# Point mutations in a minibinder against an Elusimicrobiota acylphosphatase

The starting design was a 67-residue minibinder that laid two helices against an acylphosphatase from unclassified Elusimicrobiota. Structures and outcomes were computed rather than measured, with each effect drawn from a comparison of predicted interfaces.

Target: MRMHMLIKGKVQGVGYRFFTVQAANKMGLKGWVQNLPDGDVEAEVQGTEELISSFVNHLKKGHAWARVDSMQTEPLPEKSGESDFEIRG

Starting design: SLFERRKRRKIRKIEQAQRSVARHYRQKREALIAAGEDSDDAIRELEAQYEKMQREFEQGIAKVRAQ

Folding the sequences together gives this model.
Amino acid sequence: MRMHMLIKGKVQGVGYRFFTVQAANKMGLKGWVQNLPDGDVEAEVQGTEELISSFVNHLKKGHAWARVDSMQTEPLPEKSGESDFEIRG
Amino acid sequence: SLFERRKRRKIRKIEQAQRSVARHYRQKREALIAAGEDSDDAIRELEAQYEKMQREFEQGIAKVRAQ
């Protein structure tokens, strides 16, 4: 499955995107993460439902310097050709 | 090559994140001191968190270089 994520809170400038990439690659997930101009973080993640669920839960609480106030998720069509998970912006 | 340019771009993004974390560490440390909350345990915990992040950044850069 593939999922779009919008992450609100204290999530920029604290290493959150790199934390996200590390978690995704450790779990074998594909996709990307980026900062938005309004201070939010946006991501797309692809993998099994179980791994995505674990990833989402880890992103909510697993970074000591971030505060995740909300996380909005929405299913997307799957994408081919991605080999890893990277910072886009 | 496009492959080598992509690797350099990935490394630059990790390094940018690393610099932002270093600035934030200094701000957090100064905030503890200013608030009088800079116990030995609080400073050790902050330093342990920062050092863990630095190791992860270094490992991430090394992994990209090895691709």

In helix 1, binder Arg6 and Lys10 formed salt bridges with target Asp84, and Arg6 also reached target Glu86. Binder Ile14 and Phe57 rested against target Phe18. Side chains from both helices, including Val21, His24, Tyr25, Leu46 and Tyr50, gathered around Trp65 in a target loop. All mutations were made in the binder.

## Round 1: Lys13 to Asn

Lys13 to Asn scored level with the starting design, which remained the current lead. Both residues contacted target Ile87 and hydrogen-bonded to its backbone, suggesting that a neutral amide could do this job as well as lysine.

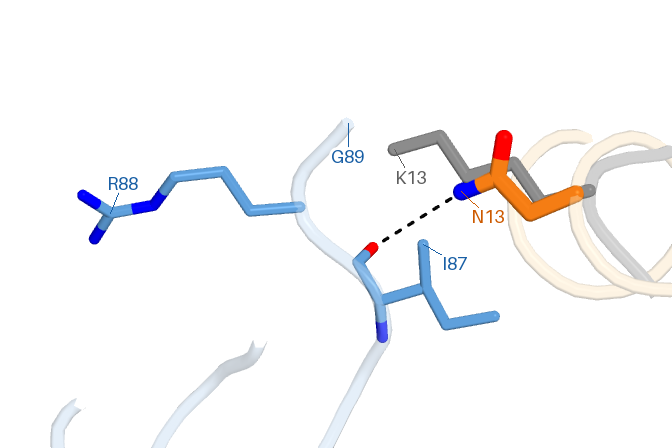
Lys13 to Asn beside target Ile87, Arg88 and Gly89, with the old side chain gray, the new one orange and target residues blue. Each close-up shows one of several predicted models, with close polar atoms joined by dashes; the text follows the consensus of the predictions, so the two can differ.

## Round 2: His24 to Tyr

His24 to Tyr scored far below the current lead. Histidine had nestled against target Val14 and Trp65. The variant could not be placed reliably on the target, so crowding by the larger ring was only a possible cause.

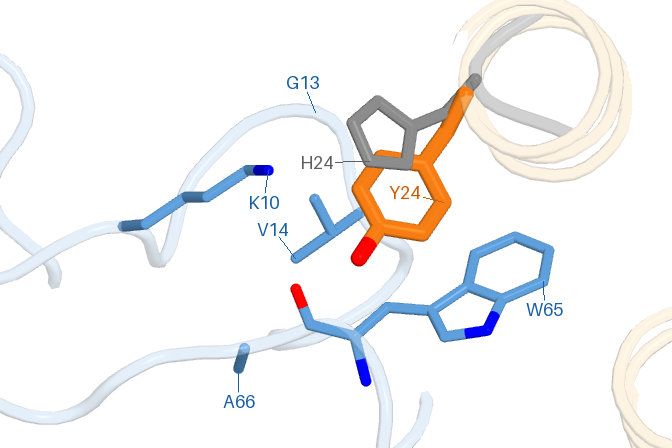
His24 to Tyr, overlaid on the earlier pose, near target Val14 and Trp65.

## Round 3: Lys28 to Phe

With Lys28 changed to Phe, the design scored far below the current lead. This helix 1 lysine had leaned on target Trp65 while sitting near the like charge of target Lys10. Phenylalanine removed that charge, but yielded no dependable binding pose from which to explain the loss.

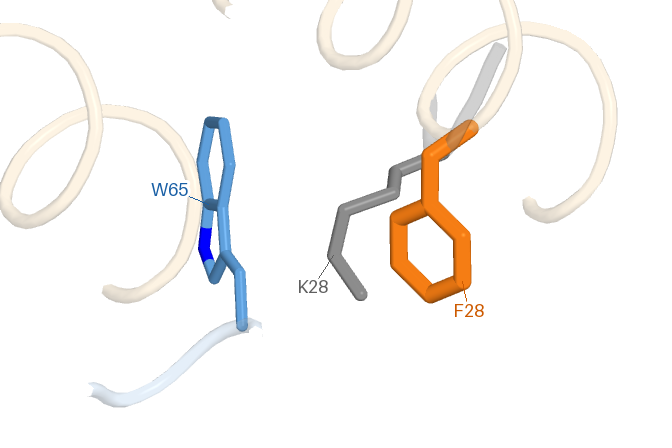
Lys28 to Phe, overlaid on the earlier pose, beside target Trp65.

## Round 4: Lys28 to Gln

Lys28 to Gln scored below the current lead. Glutamine only grazed target Lys10 and gave up Trp65, while binder Gln49 lost contact with target Ala64. The lost packing may have outweighed any relief from charge repulsion.

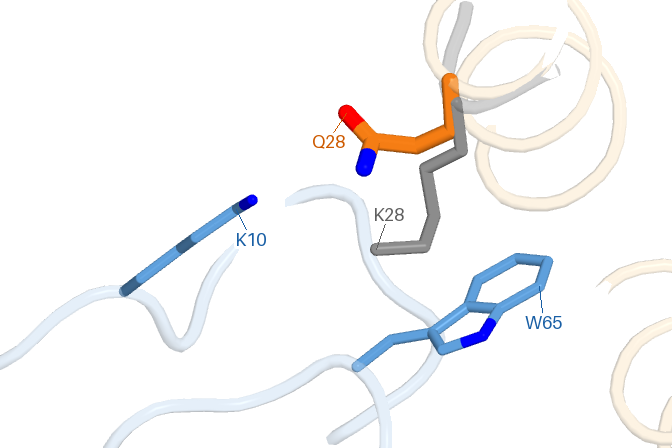
Lys28 to Gln with target Lys10 and Trp65.

## Round 5: Ser20 to Asp

Ser20 to Asp, in helix 1, scored above the current lead and was carried forward. Both residues lay against target Gly13, and binder Gln49 lost its contact with target Ala64, so the contacts did not explain the gain. Attraction between the new carboxylate and nearby target Arg17 was one possibility.

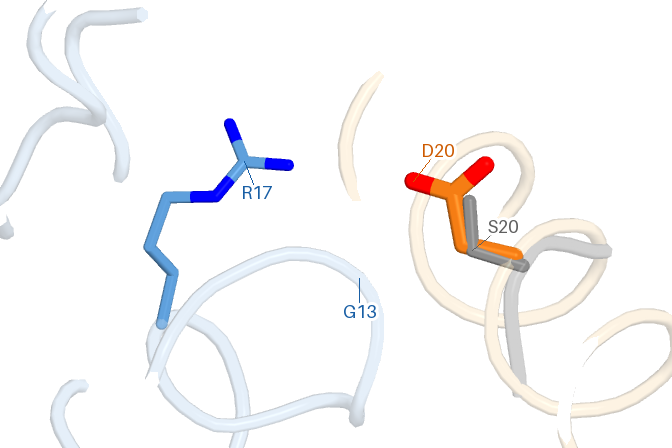
Ser20 to Asp near target Gly13 and Arg17.

## Round 6: Asp41 to Gly

Changing Asp41 to Gly left the design scoring about even with the current lead, and it was not kept. Neither residue at this helix 2 position made a lasting target contact. Binder Met53 picked up target His63 without evident benefit.

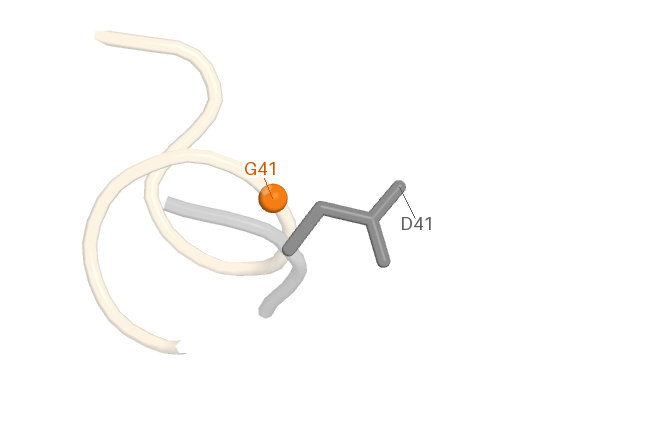
Asp41 to Gly, with no target residue close enough to draw.

## Round 7: Phe57 to Met

Phe57 to Met scored above the current lead and was retained alongside Asp20. This helix 2 position stayed against target Phe18, where flexible methionine may have fitted better than a rigid ring. Elsewhere, binder Met53 gained contact with target His63, and binder Val21 lost target Val14.

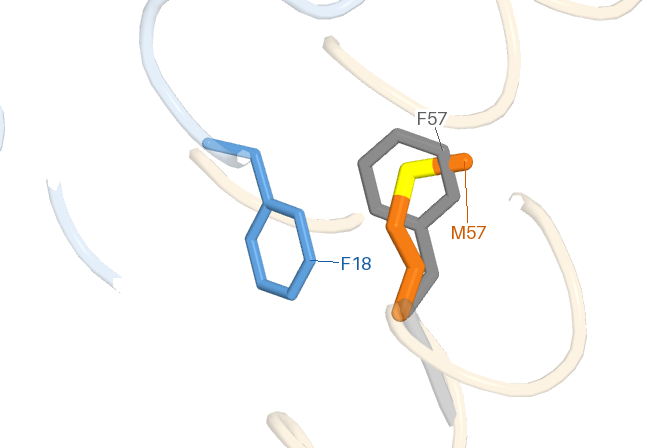
Phe57 to Met beside target Phe18.

## Round 8: Val21 to Tyr

The Val21 to Tyr variant scored far below the current lead. Valine had supplied a compact hydrophobic contact with target Trp65. With tyrosine, no trustworthy arrangement of the complex emerged, perhaps because the ring needed more room than the target loops allowed.

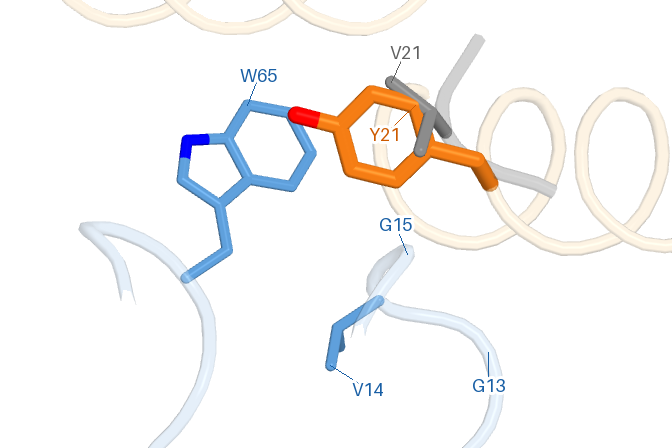
Val21 to Tyr near target Gly13, Val14, Gly15 and Trp65.

## Round 9: His24 to Tyr

His24 to Tyr, now made alongside Asp20 and Met57, scored far below the current lead. Histidine had still touched target Val14 and Trp65, whereas the variant's placement was again too uncertain to interpret.

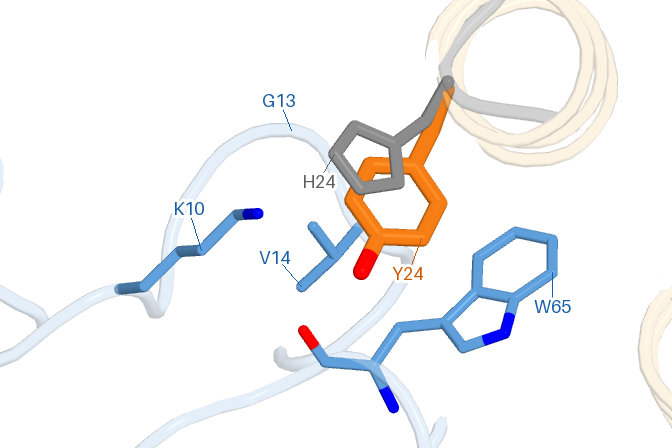
His24 to Tyr, superimposed on the earlier pose, with target Lys10, Val14 and Trp65.

## Round 10: Tyr25 to Arg

Tyr25 to Arg scored far below the current lead. Both side chains reached target Trp65 from helix 1, so the contacts alone left the drop unexplained. An aromatic ring may have suited the indole better than a flexible, charged chain.

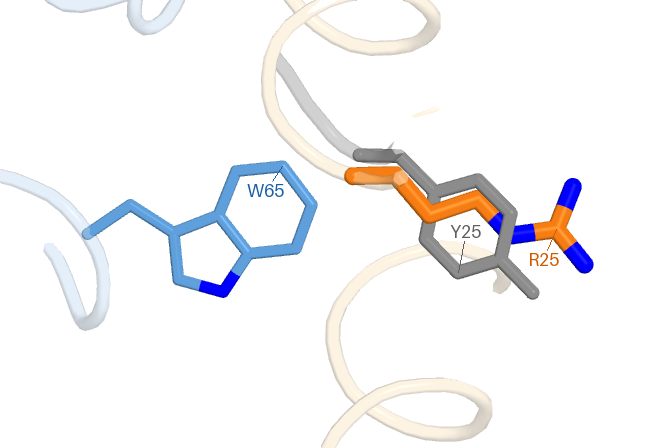
Tyr25 to Arg beside target Trp65.

## Round 11: Gly60 to Ala

Gly60 to Ala scored on a par with the current lead and was set aside. The added methyl on helix 2 turned a glancing contact with target Phe18 into a fuller one, but that extra packing brought no clear predicted advantage.

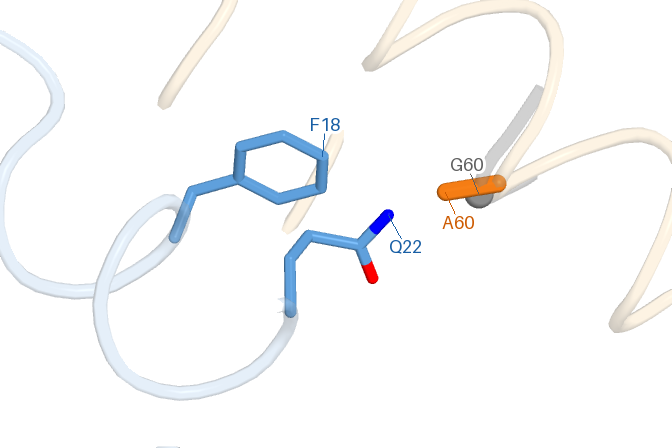
Gly60 to Ala near target Phe18 and Gln22.

## Round 12: Ala17 to Glu

With Ala17 changed to Glu, the design scored above the current lead and replaced it. Alanine had scarcely reached target Phe18 from helix 1. Glutamate lay against target Gly15, Arg17 and Phe18, hydrogen-bonded to the backbone of the latter two, and formed a salt bridge with Arg17.

Exposed backbone amides at the start of a helix commonly accept a carboxylate, which probably made this site a good match. Binder Lys13 also gained a hydrogen bond to the backbone of target Arg88, while binder Met53 lost target His63.

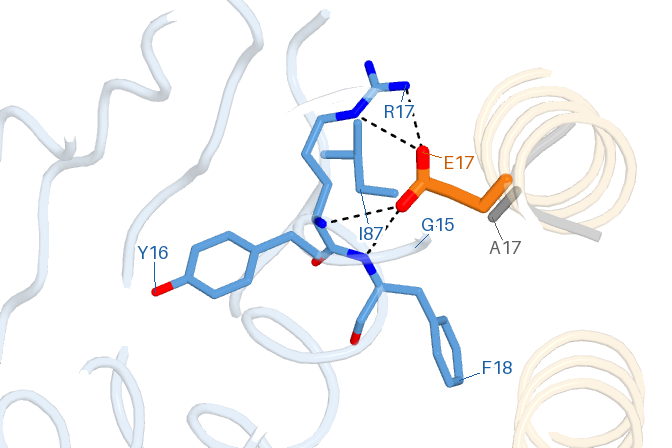
Ala17 to Glu with target Gly15, Tyr16, Arg17 and Phe18.

## Round 13: Glu17 to Phe

Glu17 to Phe scored far below the current lead. The ring touched target Arg17, Phe18 and Ile87, but glutamate's hydrogen bonds and salt bridge were gone. Binder Lys13 also lost its bond to target Arg88, and binder Lys28 left target Trp65. Hydrophobic contact apparently could not replace the polar network.

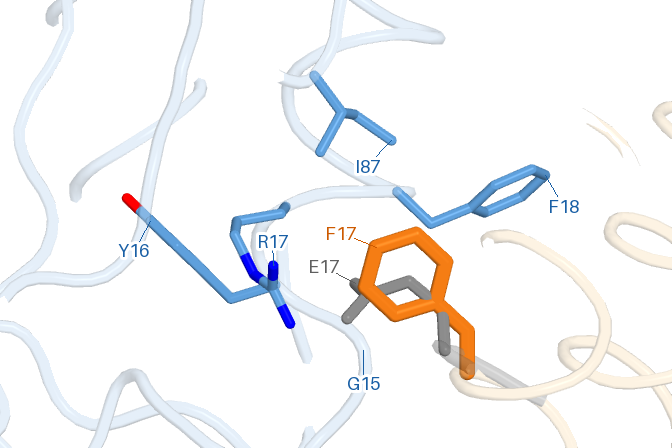
Glu17 to Phe with target Arg17, Phe18 and Ile87.

## Round 14: His24 to Tyr

Made with Glu17 present, His24 to Tyr scored below the current lead. Tyrosine kept histidine's contacts with target Val14 and Trp65 and added target Lys10, but binder Lys28 lost Trp65. Glu17 may have helped hold the complex in place, although the larger ring still seemed a poorer fit.

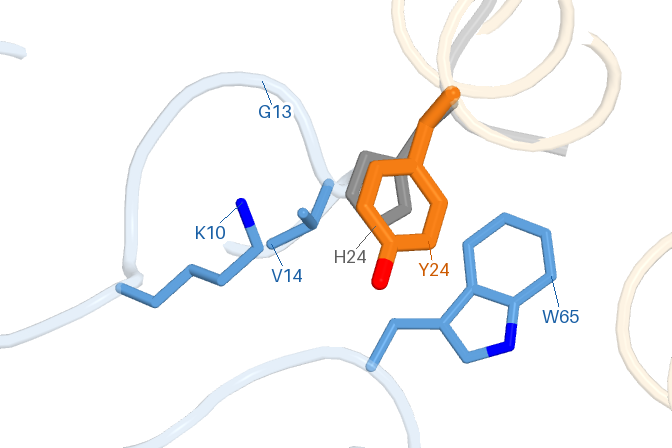
His24 to Tyr near target Lys10, Val14 and Trp65.

## Round 15: Lys13 to Glu

The Lys13 to Glu variant scored below the current lead. Contact with target Ile87 survived, but the hydrogen bonds to the Ile87 and Arg88 backbone did not. Lysine and asparagine can donate to backbone carbonyls and charged glutamate cannot, which could explain both results at this position.

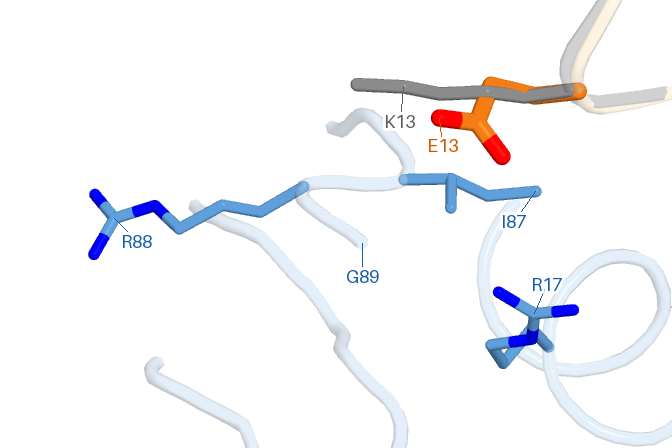
Lys13 to Glu beside target Arg17, Ile87 and Arg88.

## Round 16: Lys10 to Pro

Binder Lys10 to Pro scored below the current lead. The salt bridge to target Asp84 disappeared, and proline found no stable contact in its place. Proline may also have distorted helix 1, since binder Lys28 lost its distant contact with target Trp65.

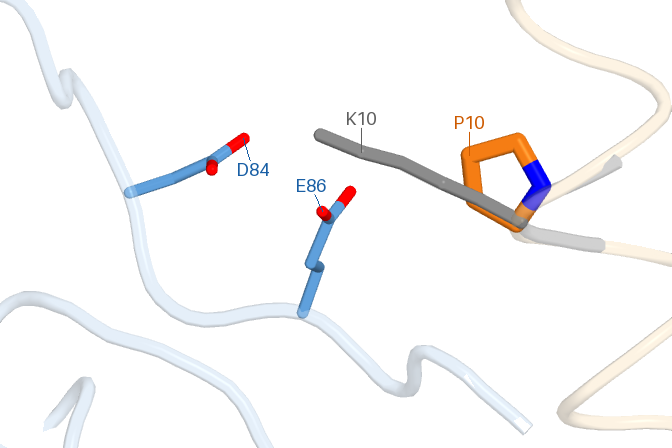
Binder Lys10 to Pro near target Asp84 and Glu86.

## Round 17: Glu56 to Phe

Glu56 to Phe, in helix 2, scored far below the current lead. Glutamate had only brushed target Phe18 and Gln22, whereas phenylalanine pressed against both and Phe19. Binder Glu17 and Val21 gained contacts too, but binder Lys10 and Lys13 lost target Asp84 and Ile87, respectively. The ring may have shifted the binder away from those anchors.

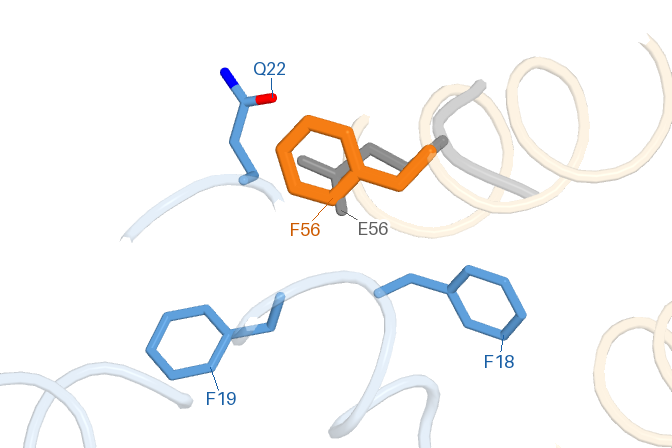
Glu56 to Phe, with the old binder overlaid on the new pose, near target Phe18, Phe19 and Gln22.

## The final design and what the target favored

The best design combined Ser20 to Asp, Phe57 to Met and Ala17 to Glu. It scored far above the start, and in its confidently predicted interface both Glu17 and Asp20 formed salt bridges with target Arg17.

Final design: SLFERRKRRKIRKIEQEQRDVARHYRQKREALIAAGEDSDDAIRELEAQYEKMQREMEQGIAKVRAQ

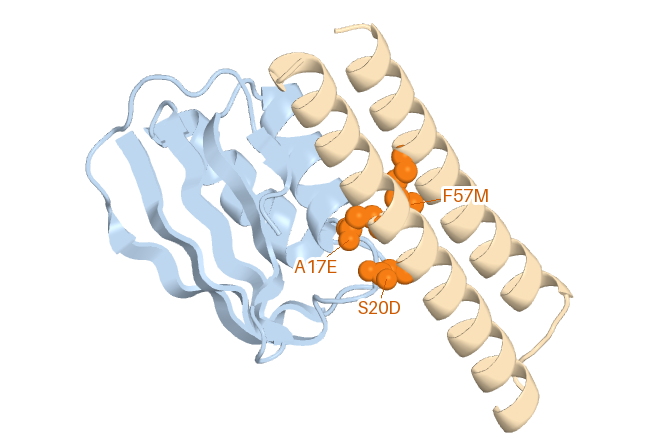
The final complex, with the target pale blue, the binder pale orange and the mutated side chains as orange spheres.

The predictions favored acidic side chains at binder positions 17 and 20, facing target Arg17, and a hydrogen-bond donor at 13 for the backbone near target Ile87. Basic residues at 6 and 10 met the acidic patch of target Asp84 and Glu86, although Arg6 was never varied. Target Phe18 was covered by binder Ile14 and position 57, where methionine was preferred to phenylalanine.

Around target Trp65, the predictions favored keeping the binder's compact Val21, aromatic His24 and Tyr25, and long-chained Lys28, supported by the untested Leu46, Gln49, Tyr50 and Met53. They argued against tyrosine at 21 or 24, phenylalanine at 17, 28 or 56, arginine at 25, glutamine at 28, glutamate at 13 and proline at 10. Added packing did not help when it came at the expense of the polar anchors.